# Side-chain edits in a minibinder against Nuc

The target, Nuc: MKYLLIVLCITSLACSSNEPFDNSSLLPPVQTESTGKSSVVKITKVIDGDTMDVRFEDGTIDRVRLLGVDTPETNAKNKSNEYRDITDLKCLTRWGDKSDDYARTVLDGKEVRLVFDDEAGERGYYGRLLAYIELDGYDFNESLISRGYARVYEEGTSSREKRYLSMQGKAILLGIGLWGDCIN

The starting binder, 92 residues long: MDLLKRLARRALKFPDKDFRAFVEETMEVAIEQGSEIGLVAIAEVTLAAYEEAEPEKREFVKRVLEDFLEATEGIEGEELDRIKERAREALQ

Predicted complex (target, then binder):
Amino acid sequence: MKYLLIVLCITSLACSSNEPFDNSSLLPPVQTESTGKSSVVKITKVIDGDTMDVRFEDGTIDRVRLLGVDTPETNAKNKSNEYRDITDLKCLTRWGDKSDDYARTVLDGKEVRLVFDDEAGERGYYGRLLAYIELDGYDFNESLISRGYARVYEEGTSSREKRYLSMQGKAILLGIGLWGDCIN
Amino acid sequence: MDLLKRLARRALKFPDKDFRAFVEETMEVAIEQGSEIGLVAIAEVTLAAYEEAEPEKREFVKRVLEDFLEATEGIEGEELDRIKERAREALQ
């Protein structure tokens, strides 16, 4: 019976096969093909964990806000009601910094695919492009959730919300990332 | 023994949409991959959640468990069949 929780942990991490996942990848596998329009772009600057500047093939530069995710604030005050039971706002700020570093490490200078979501529209209230980032076929937005760098952003529309909520649930139950470090 | 109940109690604190997503996405991946272990694990958590649920959430968890049983109809496995039978008995 105590091994049931270990099996749940393993099945969360190794559900794709009986073989161990390749931990050299920082990104989860993409489970479904994207259904929206996409463009190949270069990441020219990571602003924070969920915001980056991109350059299109024609030279156009734009700012992207990642769909479906919300990384903790680093310069503004985090709120106690946004990350479930987490009330340690200084810990959330630290994880905001960690999310920034993760995004820079994975994405800075990389060529990626921006995937748009027909349900969400092209741009948010502040005029930023709303998109998923796929790097070598992997969903970067999902990796923020599954690694505990971000919460699911339910305030916006995302066709991937159900999958991201499942990944968040697993991260919470397993104490991954901010969900382990900030819940004391 | 406490671990399964504690896990279920934590999952019960999820909003209904999150709980459903957790169970259904885990189940769907396990089905796609042919993972009996994955199906048994999520069935055990869901059944424990049904048994531990407060009255206001019990009907919701019941529907999630029933949907699991429906979605796994025709999928066989010795351990899976045992947990499914336990679930059916609990739902009576």
């Amino acid at each position: 019976m105590k091994y049931l929780l270990i099996v749940l942990c393993i099945t969360s991490l190794a559900c794709s096969s009986n073989e161990p996942f390749d931990n050299s990848s920082l990104l989860p596998p993409v489970q479904t093909e994207s259904t929206g329009k996409s463009s190949v772009v270069k990441i020219t600057k990571v602003i924070d964990g969920d915001t980056m500047d991109v350059r299109f093939e024609d030279g156009t530069i734009d700012r992207v806000r990642l769909l479906g995710v919300d990384t903790p604030e680093t310069n503004a005050k985090n709120k106690s009601n946004e990350y479930r039971d987490i009330t340690d706002l200084k810990c959330l700020t630290r994880w905001g910094d960690k999310s920034d570093d993760y995004a820079r490490t994975v994405l800075d200078g990389k060529e990626v695919r921006l995937v748009f979501d027909d349900e969400a529209g092209e741009r948010g209230y502040y005029g930023r492009l709303l998109a998923y980032i796929e790097l070598d076929g992997y969903d970067f937005n999902e990796s923020l959730i599954s690694r505990g760098y971000a919460r699911v952003y339910e305030e916006g529309t995302s066709s991937r919300e159900k999958r991201y909520l499942s990944m968040q649930g697993k991260a919470i139950l397993l104490g991954i990332g901010l969900w382990g470090d900030c819940i004391n | 023994m406490d671990l399964l109940k504690r896990l279920a109690r934590r999952a019960l604190k999820f909003p209904d949409k999150d709980f459903r997503a957790f169970v259904e996405e885990t189940m769907e991946v396990a089905i796609e991959q042919g993972s009996e272990i994955g199906l048994v694990a999520i069935a055990e958590v869901t059944l424990a959640a049904y048994e531990e649920a407060e009255p206001e959430k019990r009907e919701f968890v019941k529907r999630v468990l029933e949907d699991f049983l429906e979605a796994t109809e025709g999928i066989e496995g010795e351990e899976l069949d045992r947990i499914k039978e336990r679930a059916r008995e609990a739902l009576q």

The site centres on a target helix, with charged E161 and K162 at one end and nonpolar I172 and L173 at the other. Target loop residues R84 and E154 lie alongside, and the target's N-terminal segment also meets the binder.

Every structure and binding outcome here is computed rather than measured. Each mutant is compared with its parent, the best design so far, and its edits carry forward only if it becomes the parent.

## D18E and D81E

Binder D18, in helix 2, forms a salt bridge with target R84 but sits near like-charged target E154. Binder D81, in helix 5, has no steady contact. How does the mutant fare?

Result: It fares far better in the prediction and becomes the parent. The pose shifts, and E18 keeps the bridge while contacting target L165 and hydrogen-bonding to target Q168 and the G169 backbone. E81 stays unengaged, so extra reach at position 18 is the likelier cause, though neither edit is tested alone.

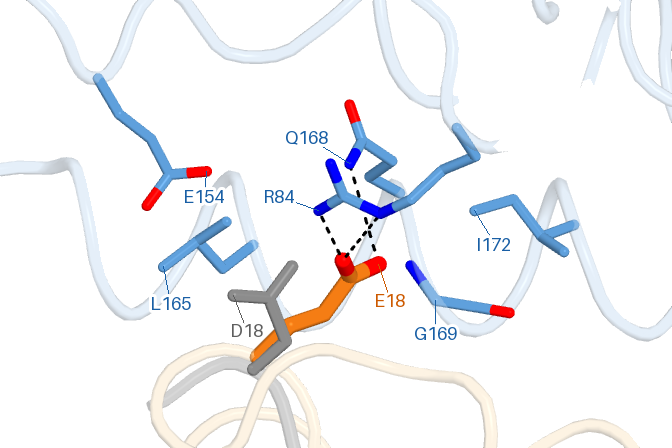
D18E, with the old side chain gray, the new one orange, and target R84, E154, Q168 and G169 blue. These views use one predicted model apiece and draw its polar contacts as dashes; some don't hold up in repeat predictions, and the text doesn't count them.

## D2W and F22Q

Binder D2, in helix 1, makes no lasting contact, while F22, in helix 2, rests against target K170 and L173. What is the consequence for binding?

Result: Greatly reduced predicted binding. The mutant cannot be placed reliably on the target. Losing the ring's nonpolar contact is a plausible cause, but D2W may contribute.

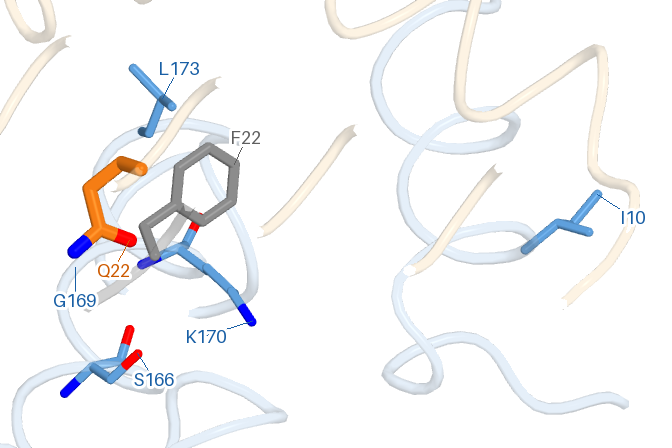
F22Q with target K170 and L173.

## L4G and S35D

Binder L4, in helix 1, lies against target Y3, and binder loop residue S35 grazes target C15. Do these edits cost any binding?

Result: No, predicted binding roughly holds. G4 loses the contact, and D35 brushes target I10. The leucine's contact appears dispensable.

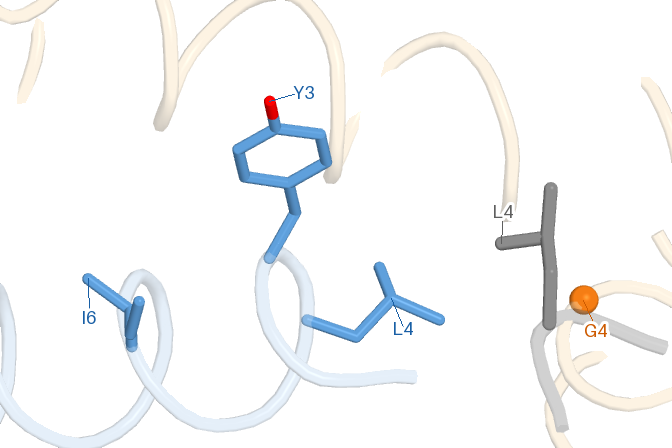
L4G with target Y3, L4 and I6.

## E18L

Binder E18 bridges to target R84, contacts L165 and hydrogen-bonds to Q168 and G169. Is the mutant expected to keep, gain or lose binding?

Result: It is expected to lose a great deal. Leucine touches target L165 and G169 but makes none of the polar bonds, and binder A21 loses target K162. Nonpolar contact alone seems insufficient here.

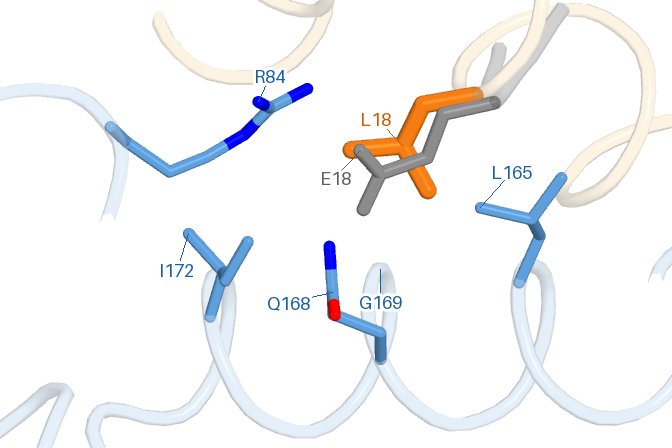
E18L with target R84, L165, Q168 and G169.

## E25V

Binder E25, in helix 2, lies against target K162, R163 and S166. What is the effect on affinity?

Result: Predicted affinity increases, and this mutant becomes the parent. V25 still contacts target K162 and S166. Glutamate forms no salt bridge here, so a shorter, less flexible side chain may fill the space at lower cost.

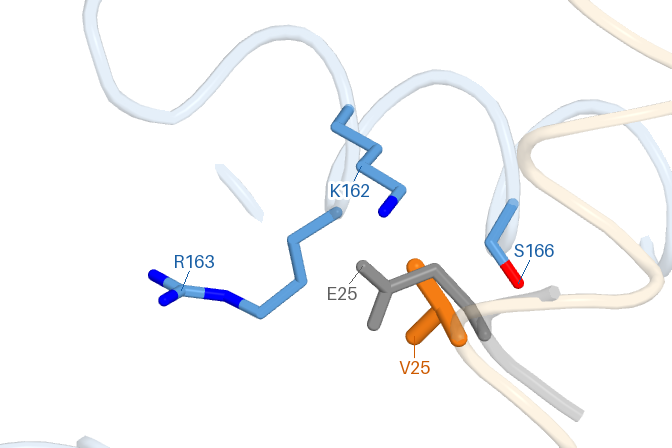
E25V with target K162, R163 and S166.

## D2Y

In this parent, binder D2 just brushes target Y3. How does a tyrosine fare in its place?

Result: About equally, by prediction. Y2 makes the same glancing contact, suggesting that this position contributes little.

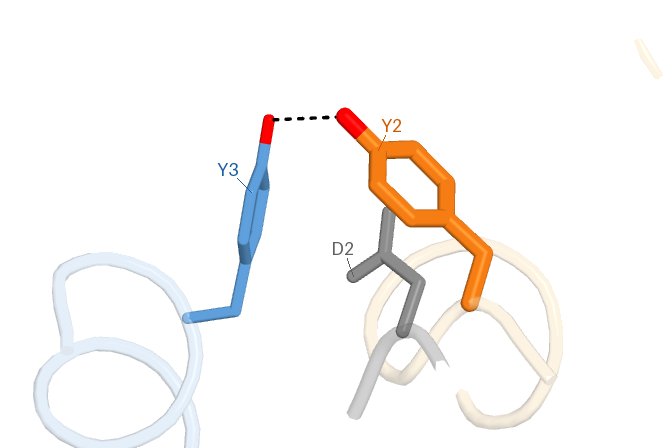
D2Y with target Y3.

## E24N and V40I

Binder E24, in helix 2, lies along target K162 and forms a salt bridge with it. Binder V40, in helix 3, has no stable contact. What follows for binding?

Result: Much weaker modelled binding. N24 disengages, and I40 only grazes target I6. The lost charge pair is the likelier cause, although the edits are not separated.

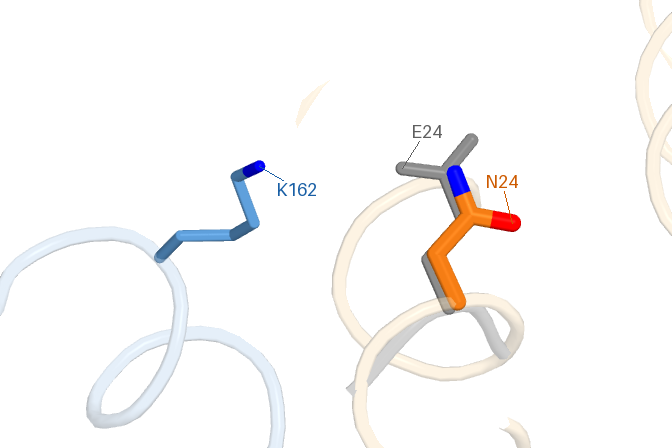
E24N with target K162.

## L7I and E32Q

Binder L7, in helix 1, lightly touches target V7 and L173, while binder E32, in helix 2, skims target Q31. Is there a cost in binding?

Result: No appreciable cost is predicted. I7 keeps the light contacts, Q32 has none, and binder F22 gains target I10. Such marginal contacts seem to tolerate conservative edits.

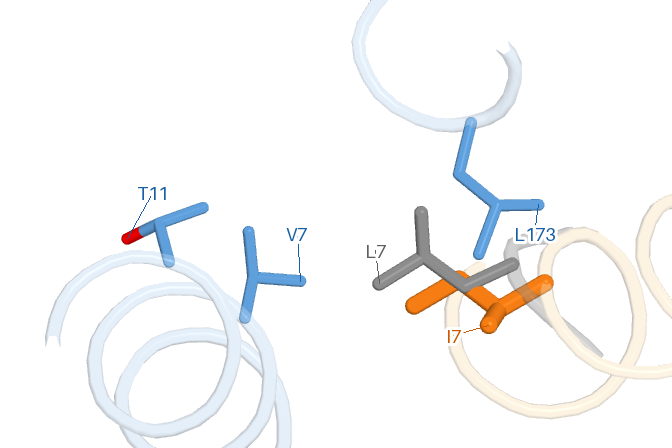
L7I with target V7, T11 and L173.

## T26A

Binder T26, in helix 2, makes faint contact with target S166 and K170. Should the mutant keep, gain or lose binding?

Result: It is predicted to lose binding. A26 brushes only target S166. Threonine may fill the space better, but contacts this slight do not fully explain the loss.

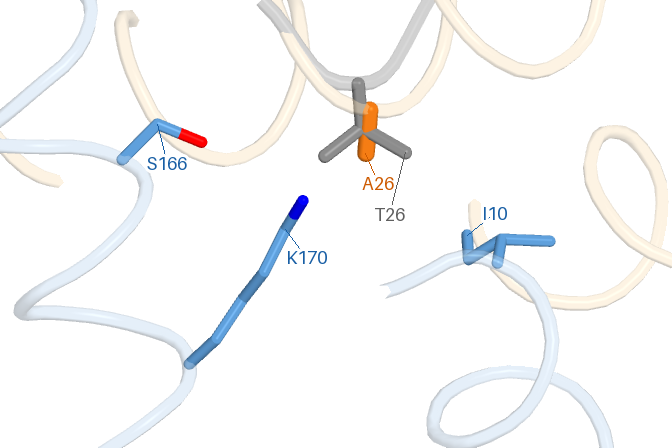
T26A with target I10, S166 and K170.

## L3R and F14A

Binder L3, in helix 1, rests on target V7, and binder loop residue F14 covers target G169, I172 and L173. How does affinity respond?

Result: Computed affinity falls sharply. R3 meets target Y3, A14 merely grazes target R84, and binder E18 loses its bond to target G169. Removing the ring probably uncovers a nonpolar patch, though L3R may share the blame.

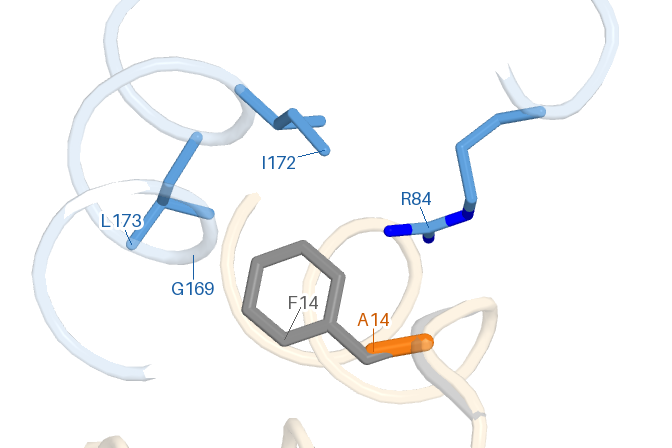
F14A with target R84, G169, I172 and L173.

## L3R and F14L

Arginine again replaces binder L3, which contacts target V7, and leucine replaces the F14 ring over target G169, I172 and L173. How does this pairing fare?

Result: Far worse than the parent in the prediction. R3 skims target L4. L14 reaches target G169 and I172 but not L173, which binder L7 and A11 now contact. Leucine may be too small, but the recurring L3R could also explain both losses.

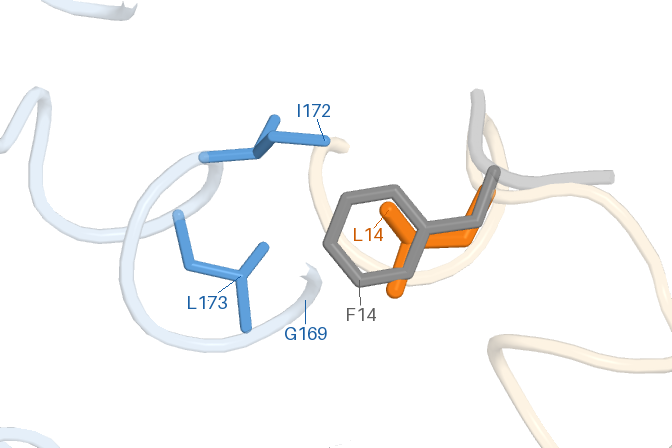
F14L with target G169, I172 and L173.

## F22R

Binder F22 sits against target K170 and L173. What does arginine here mean for binding?

Result: Greatly reduced predicted binding, with no dependable placement of the binder. This single edit shows that the position matters, probably because a charged group suits the nonpolar surface of leucine and the lysine stem poorly.

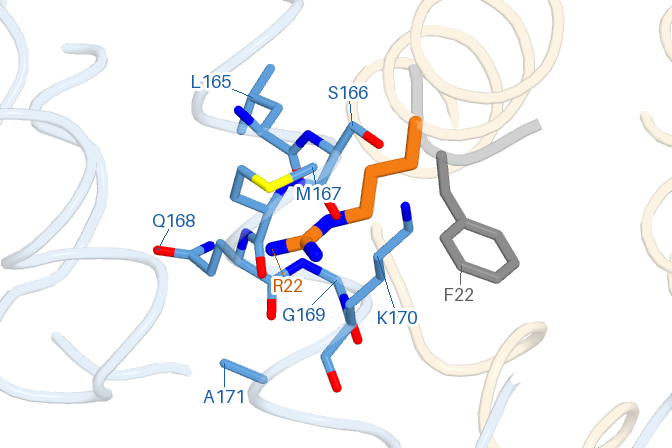
F22R, laid onto the earlier design's pose, with target S166, G169 and K170.

## L7F and E18W

Binder L7 grazes target V7 and L173. Binder E18 contacts target L165 and makes polar bonds to target R84, Q168 and G169. Do the aromatic replacements cost binding?

Result: No, modelled binding stays about level. F7 brushes target L173, which binder A11 now contacts, while binder A21 loses target K162. W18 spreads over target R84, E154, L165, Q168 and I172 and hydrogen-bonds to E154. Broad contact plus a polar bond may compensate where leucine cannot.

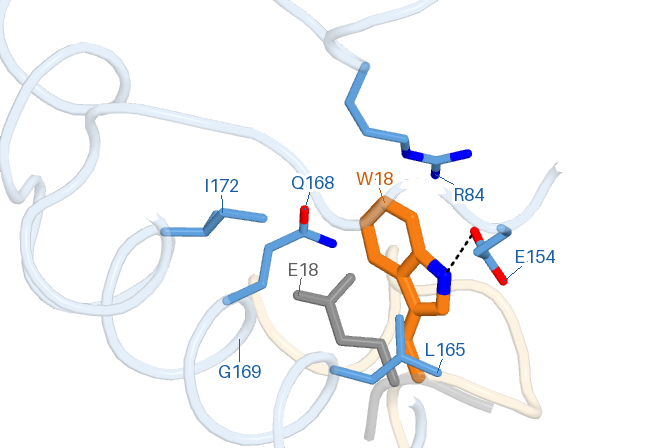
E18W with target R84, E154, L165, Q168 and I172.

## F14Y and E28Q

Binder F14 covers target G169, I172 and L173, and binder E28, in helix 2, forms a salt bridge with target K162. Is binding likely to be kept, gained or lost?

Result: A large loss is expected. Y14 hydrogen-bonds to the target G169 backbone, but both it and binder F22 lose target L173. Binder A21 loses target L165, and Q28 makes no bridge. The added hydroxyl, the missing charge or both could be responsible.

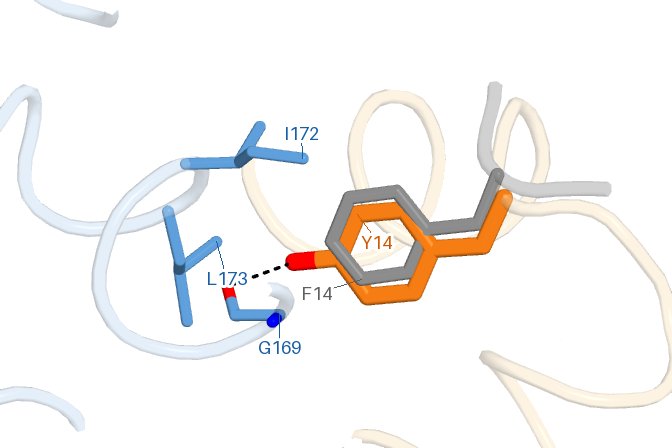
F14Y with target G169, I172 and L173.

## R10K and V45F

Binder R10, in helix 1, lies against target L173 and hydrogen-bonds to its backbone. Binder V45, in helix 3, makes no lasting contact. What happens to affinity?

Result: Predicted affinity increases, and this mutant becomes the parent. In a shifted pose, K10 contacts target I172 and L173 and bonds to the I172 backbone. Binder F45 and L7 also settle against target L173. Fuller enclosure of that leucine may explain the gain, though neither edit can take sole credit.

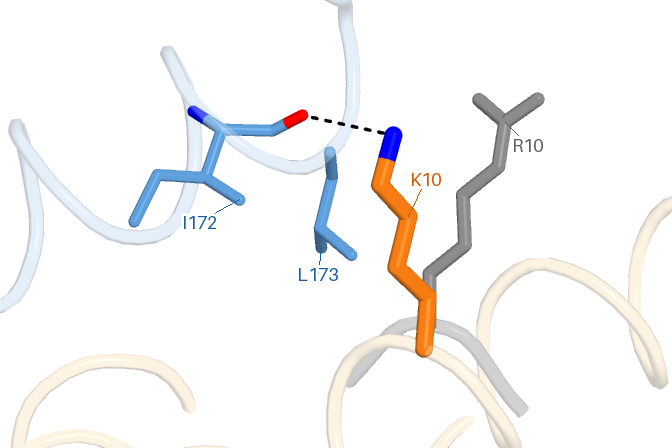
R10K with target I172 and L173.

## V25D

Binder V25 rests against target K162 and S166. How does aspartate fare?

Result: About equally in the model, so valine stays. D25 forms a salt bridge with target R163 and a hydrogen bond with S166, while contacts elsewhere rearrange. These bonds may offset the cost of confining a charge, and length may matter more here than polarity.

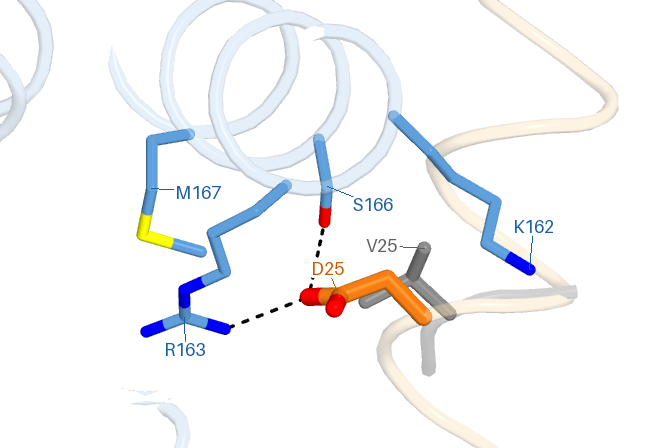
V25D with target K162, R163 and S166.

## The best design and what Nuc wants

The best design carries D18E, D81E, E25V, R10K and V45F, and is predicted to bind far better than the start.

Its sequence: MDLLKRLARKALKFPDKEFRAFVEVTMEVAIEQGSEIGLVAIAEFTLAAYEEAEPEKREFVKRVLEDFLEATEGIEGEELERIKERAREALQ

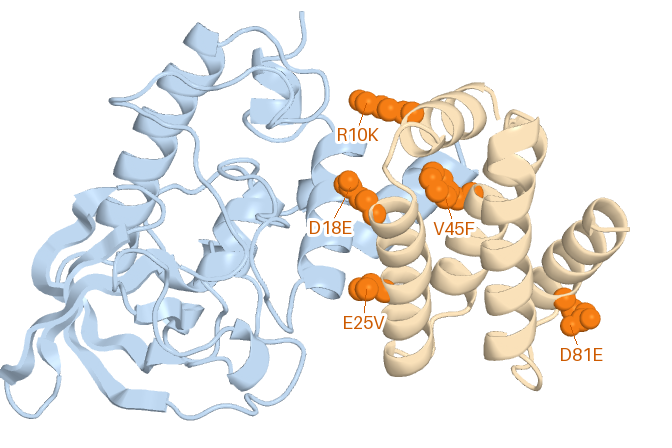
The whole final complex, with the target pale blue, the binder pale orange, and side chains that differ from the start as orange spheres.

The predictions favor nonpolar cover around target L173, supplied by binder F14, F22, F45 and L7, with K10 bonding to the nearby target backbone. The evidence is firmest for F22, since the others change only in pairs.

Along binder helix 2, they favor a long side chain capable of polar bonding at position 18, a compact one at 25, and threonine over alanine at 26. Acidic E24 and E28 appear worth keeping opposite target K162. Binder K17 pairs with target E154 and E161 but is untested.

They disfavor leucine at binder position 18, arginine at 22 and, less certainly, replacing F14 or neutralizing the partners of target K162. Edits at the lightly engaged rim offer little predicted gain.